# Fitting a nanobody to the strands and helices of CsgE

How do you grip a surface where charged and greasy side chains lie side by side? Covering the greasy ones releases water, but covering a polar group is costly unless the binder supplies a new partner. That is the problem at this site on CsgE, a curli assembly and transport component from Hymenobacter.

The target sequence, possibly a single domain, is: MPPAKLEEALRLMLRADSASQHAGAESAGLVLDQALSKPGHDFYDLFYNSFEAPPGSNDFTVLVGERPGRGNSSLVVLTVNDQELIETPLPTRLDQMEELVAQAVEIAQGFLVEAQNVSRQLESGRRTPLEVY

The starting binder, a 121-residue nanobody, is: QVQLVESGGGLVQAGGSLRLSCAASGFTVSSHSMYWYRQAPGKEREWVAAIFASDGATRYADSVKGRFTISRDNAKNTVYLQMNSLKPEDTAVYYCNVFIFDPDDDIDNYWGQGTQVTVSA

Computed backbone of the complex, before any changes:
């Protein structure tokens, strides 16, 4: 095993010992289910199955939560790296839920790409392109 | 019937300001979370800002935070995006968006037609 792969395997094992988080070969982030209702868990399952972390993403957290809505309704809340990006009533039909999930995946993936771009600019010392005309 | 109509786009010099409007009909803007997106040529659609129905809290993409402000005027049933300190990379078509789930309607995800913003260097 190459030394870099051994070091990566060791880091993943140490994280598993010290924290209850999942690790994947293509992702070092968490996608957590904090929903309370069955429709909320259904949203999470659909989101999880559709979400693909952008290449190079690491140390991110995506959280599916619920907030009380009006009356008996619930609001799904999508949070990425402690920033709430979506708050929307949970749909009553599967086709509506699938459409919301597709948009939520797009939003989460785009947010992570933007965060990755900002991080690379800061690490490289590269200036923003606003000085290129 | 739900409709979103954006306006206020145009050509502006870098450092300038524009205010976009999203006039809504068929629902009450204060009762729904509302979103602004943008799409530059050859790029994927990008989330820009949100205003939440539950508490009126606002959220922004990192690239616009501190420069853009989302707000609403409930009397006019209109959502705004105030864009200050504009940069050439803000050049895009800007879209207003809402999800409204109606059990009698197959359309749940509503977009306006978009308004073009062009920021010259």

None of these binders has been made or tested, so every structure and outcome is computed. Numbering is sequential along each chain and follows no antibody scheme.

Initially, the binder's CDR1 and CDR2 loops meet the target strand around E84 to E87, while CDR3 and the framework meet the helical stretch from target Q96 to E114. Each trial applies one or more swaps to the baseline, the best design so far.

## 1. Y35S+F101P

Does Y35S+F101P strengthen or weaken the complex? It is predicted to weaken it greatly, and no reliable binding arrangement emerges.

In CDR1, Y35 hydrogen-bonds to the backbone of target E87, and in CDR3, F101 rests against target Q96. Serine has much less reach, while proline removes an aromatic face and constrains the loop. Either swap could be responsible.

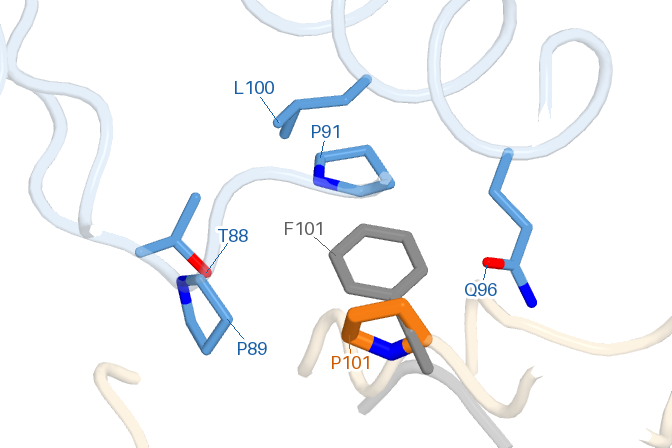
F101P near target T88, P89, P91, Q96 and L100, with the old side chain gray, the new one orange and target residues blue. In every panel, a dashed line is a polar contact in that particular model; some don't hold up in repeat predictions, and the text doesn't count them.

## 2. N97L

Compared with the baseline, does N97L improve binding? No, predicted binding declines sharply, and the binder cannot be placed with confidence.

N97, in CDR3, hydrogen-bonds to target Q103. Leucine is similar in size but cannot make that bond, which suggests that polarity matters here.

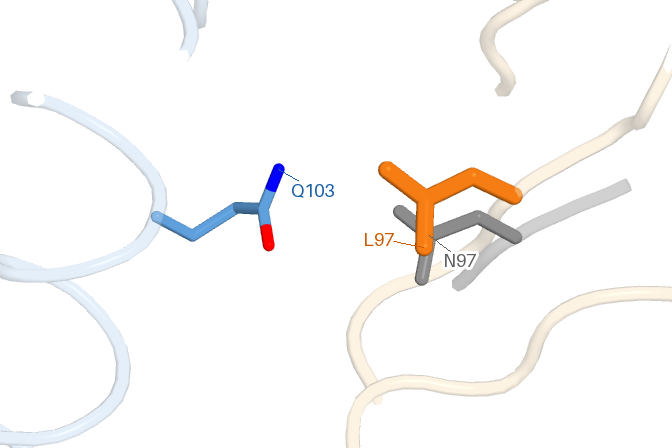
N97L beside target Q103.

## 3. R59P

Would you expect R59P to loosen the binder's hold? No, the modelled hold tightens, and this becomes the baseline.

The CDR2 arginine forms a salt bridge with target E84. Proline gives that up and lies against target Q83, E84 and L85, while binder Y35 gains a hydrogen bond to target T88. A compact, rigid ring may seat this region better than a long, flexible charge.

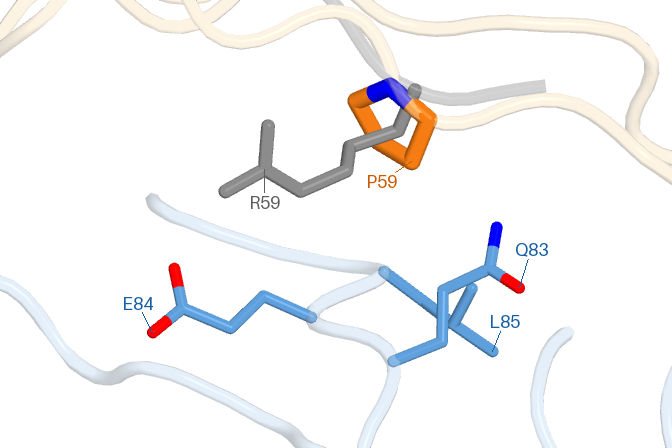
R59P beside target Q83, E84 and L85.

## 4. A50W

Would A50W bind more weakly than the baseline, or more strongly? Far more weakly, the prediction says, with no dependable pose.

A50, in CDR2, only grazes target L85. Such a light contact need not mean spare room, and tryptophan probably crowds the strand.

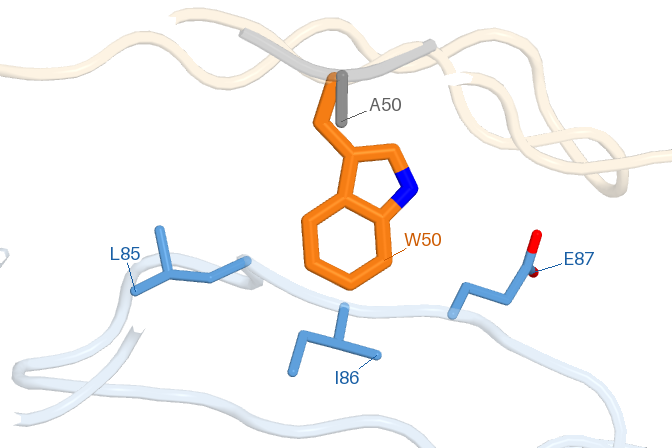
A50W laid onto the earlier design's pose, near target L85, I86 and E87.

## 5. I107F

Is I107F a neutral change for binding? Yes, it is predicted to be about neutral, so the baseline stays.

The binder's I107, in CDR3, sits against target P89 and P91, and its backbone hydrogen-bonds to target Q96. Phenylalanine keeps no consistent contact. The contacts do not explain why that loss costs so little.

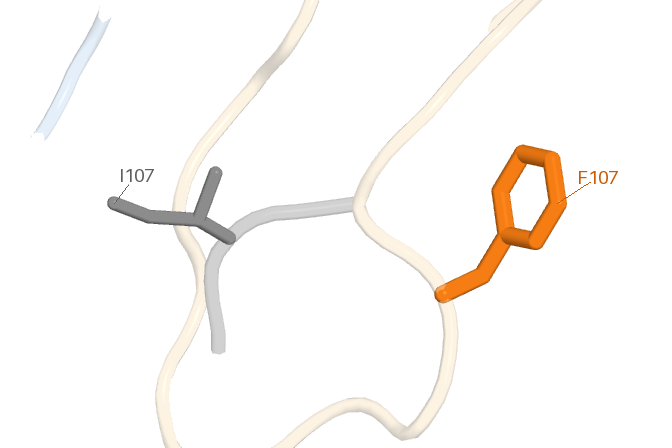
I107F with the old binder laid onto the new pose, where no target residue is close enough to draw.

## 6. F52R

Does F52R strengthen or weaken the complex? It weakens it severely in the prediction, leaving the pose uncertain.

F52, in CDR2, lies along target E84, L85, I86 and E87. Arginine could in principle pair with those glutamates, but the ring's broad cover of the strand appears to be worth more.

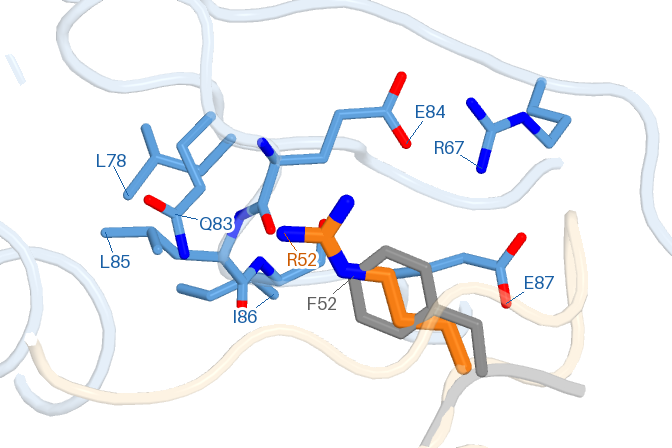
F52R laid onto the earlier design's pose, near target R67, L78 and Q83 through E87.

## 7. P103A+I107V

Has binding improved with P103A+I107V? Yes, computed binding improves, and both CDR3 swaps are carried forward.

Neither proline nor alanine at 103 touches the target steadily. Valine keeps isoleucine's contacts with target P89, P91 and Q96. Elsewhere, binder D62 gains a backbone hydrogen bond to target E114, despite their like charges, while binder P59 leaves target E84 and binder K65 loses its bond to target Q83. The binder may settle differently, but neither swap can be credited alone.

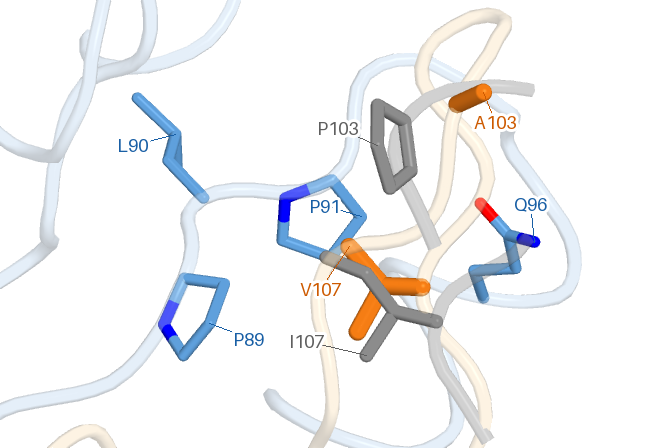
I107V and P103A, with target P89, L90, P91 and Q96.

## 8. V107E

Would you expect V107E to loosen the hold? Yes, the predicted hold loosens greatly.

Glutamate loses valine's contacts with target P89, P91 and Q96, the pose shifts, and binder F101 leaves target S73. Phenylalanine also lost contact at 107 without such a penalty, so the likelier culprit is the charge, added to an already acidic loop beside nonpolar target prolines.

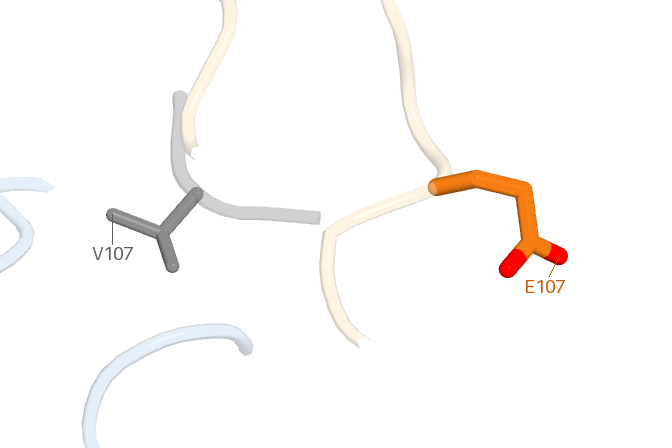
V107E with the old binder laid onto the new pose, where no target residue is near enough to show.

## 9. P59R+F101A

Would P59R+F101A bind more weakly or more strongly? More weakly, according to the model.

Arginine trades proline's contact with target L85 for a hydrogen bond to the backbone of target E84. F101, by now against target S73 and P89, becomes an alanine that just brushes P89. Binder D62 and S63 also lose backbone bonds to target E114. Trial 3 suggests that arginine contributes to the decline, and the missing ring may too.

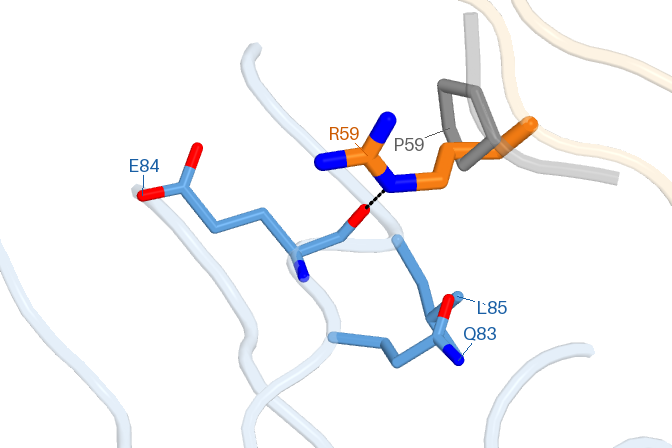
P59R next to target Q83, E84 and L85.

## 10. S33D+D105Y

Is S33D+D105Y neutral for binding? No, it is predicted to be very detrimental, and no convincing pose remains.

S33, in CDR1, hydrogen-bonds to both the backbone and side chain of target E87, so aspartate would put acid against acid. D105, in CDR3, only skims target T92, and tyrosine adds bulk there. Repulsion is plausible, but the two effects cannot be separated.

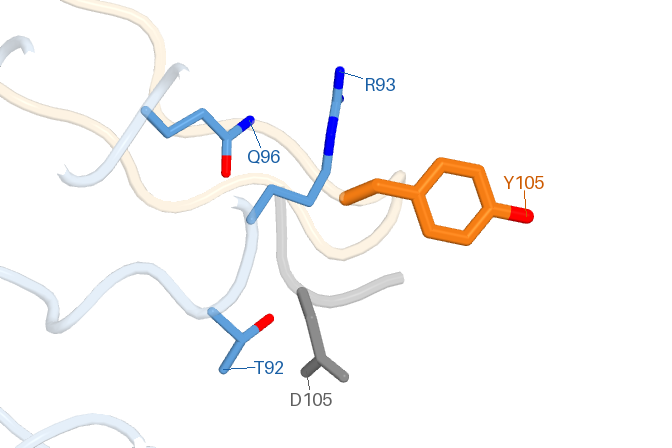
D105Y laid onto the earlier design's pose, near target T92, R93 and Q96.

## 11. F101Y

Does F101Y strengthen or weaken the complex? It strengthens the modelled complex and becomes the baseline.

Tyrosine keeps the ring against target S73 and P89, reaches target R70, and hydrogen-bonds to S73. Binder D108 gains a salt bridge with target R93, although binder V107 loses its backbone bond to target Q96. The hydroxyl seems to add a polar anchor without sacrificing packing.

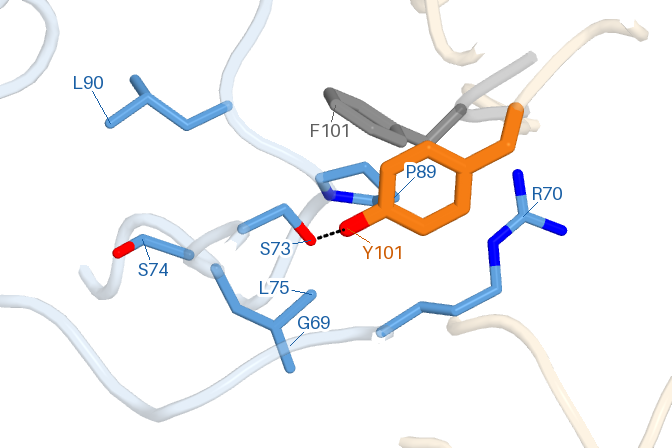
F101Y among target G69, R70, S73, S74, L75, P89 and L90.

## 12. Y101E+V107Q

Does Y101E+V107Q improve on the baseline? No, predicted binding falls a long way.

Glutamate keeps none of tyrosine's contacts, even with positive target R70 nearby. Glutamine leaves target P89 and P91 and merely grazes target Q96, and binder D108 loses its salt bridge to target R93. Both swaps strip cover from P89, which may explain their joint cost.

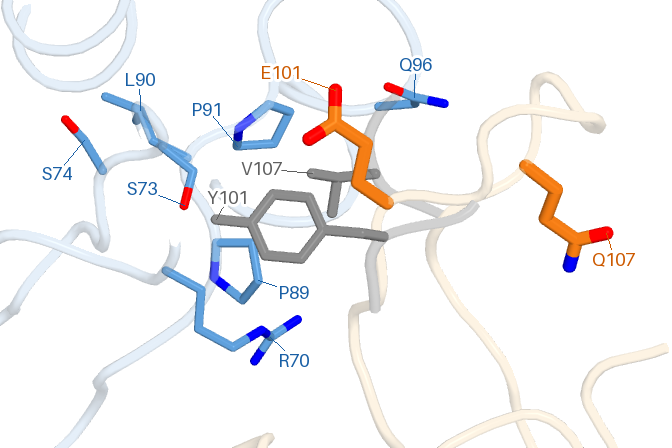
Y101E and V107Q, with target R70, S73, S74, P89, L90, P91 and Q96.

## 13. Y101H+D105N

Would you expect Y101H+D105N to loosen the hold? Yes, the computed hold is much looser.

Histidine still touches target S73 and P89 but loses the hydrogen bond and the contact with target R70. D105 forms a salt bridge with R70 in this baseline, whereas neutral asparagine only brushes target T92. The bridge from binder D108 to target R93 also goes. Together, these mild-looking swaps appear to loosen CDR3's ties to the target's arginines.

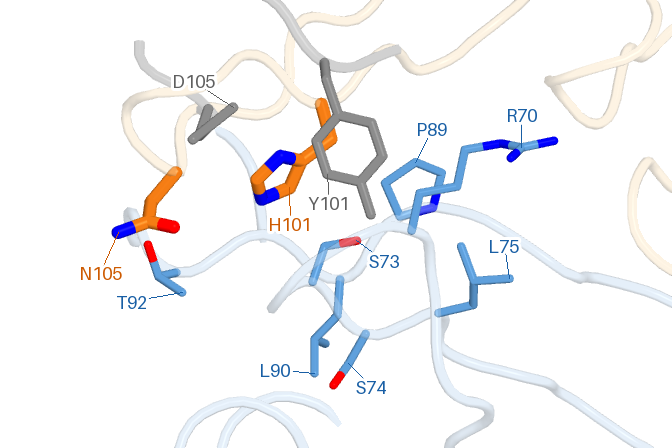
Y101H and D105N, with target R70, S73, S74, L75, P89, L90 and T92.

## 14. Y35I

Would Y35I bind more weakly or more strongly? Much more weakly, by prediction, with no trustworthy placement.

Y35 lies against target I86 and hydrogen-bonds to target T88 and the backbone of E87. Isoleucine is hydrophobic but lacks the reach and the hydroxyl. This suggests that losing Y35 could have been enough to cause the decline in trial 1.

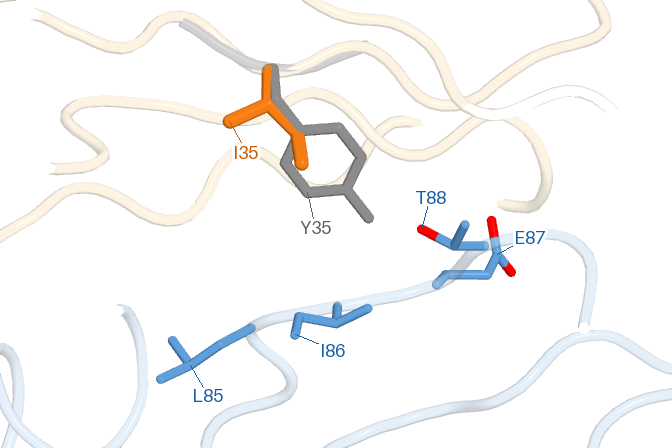
Y35I laid onto the earlier design's pose, near target L85, I86, E87 and T88.

## 15. N109P

Is N109P neutral for binding? No, it is predicted to be detrimental.

N109, in CDR3, hydrogen-bonds to target E99 and Q103 and, through its backbone, to target Q96. Proline, with no hydrogen to donate, simply rests against E99. Binder N97 also loses its bond to target Q103. New contacts from binder V107 to target L90 and binder D108 to target Q96 apparently do not compensate.

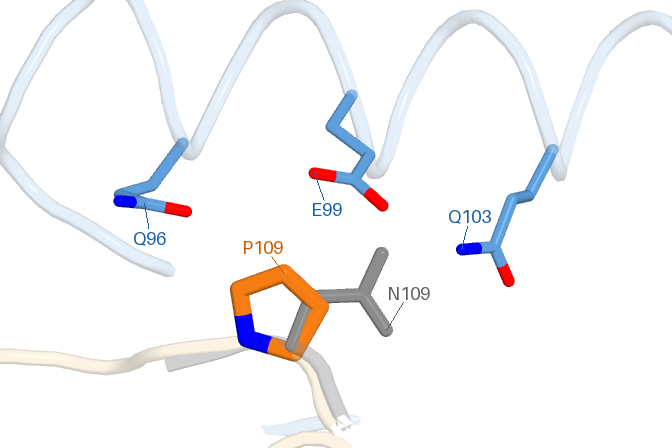
N109P beside target Q96, E99 and Q103.

## 16. P59T

Does P59T strengthen or weaken the complex? It is predicted to weaken it greatly.

Threonine exchanges proline's contact with target L85 for a hydrogen bond to target Q83. As with arginine, a polar link seems a poor substitute for proline's nonpolar contact or rigidity, though the contacts hardly explain so large a drop.

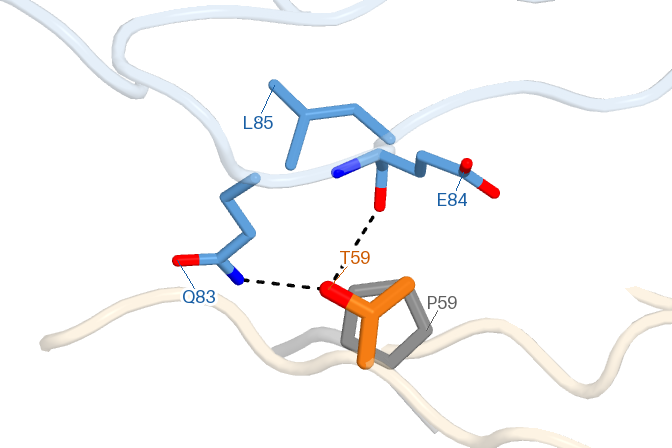
P59T beside target Q83, E84 and L85.

## The resulting design

The best design is that of trial 11, carrying R59P+F101Y+P103A+I107V. It is predicted to bind far better than the start, with a confidently modelled interface.

Its sequence is: QVQLVESGGGLVQAGGSLRLSCAASGFTVSSHSMYWYRQAPGKEREWVAAIFASDGATPYADSVKGRFTISRDNAKNTVYLQMNSLKPEDTAVYYCNVFIYDADDDVDNYWGQGTQVTVSA

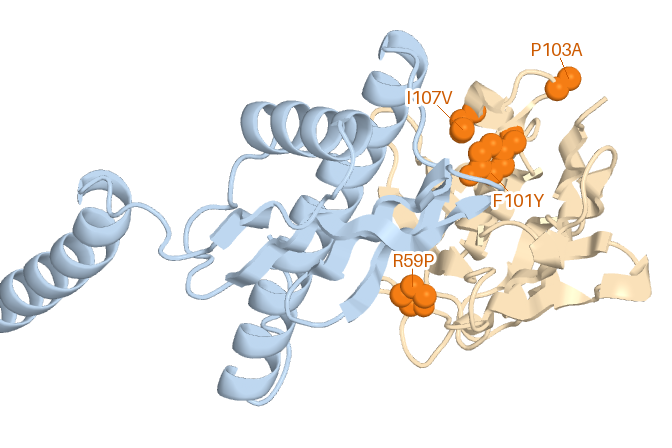
The final complex, with the target pale blue, the binder pale orange and the side chains that differ from the start as orange spheres.

## What this target wants

Along the target strand from E84 to T88, the predictions favor aromatic cover and neutral hydrogen-bonding groups: binder Y35 and F52, with S33 and S54 meeting target E87. They favor proline at binder position 59, against target L85, and the small alanine at 50.

Around target R70, S73 and P89, they favor tyrosine at binder 101 and a nonpolar residue at 107. Binder D105 pairs with target R70, and binder D106 and D108 with target R93, although these acids were never swapped alone. On the helix, the predictions favor keeping binder N97 and N109 as amide partners for target Q103.

They argue against bulk at binder 50, charge at 52 or 107, and removing hydrogen-bonding groups at 35, 97 or 109. An acid at 33 is also suspect. A new polar bond is not enough by itself: the predictions favor one that keeps the existing packing, as tyrosine does at 101.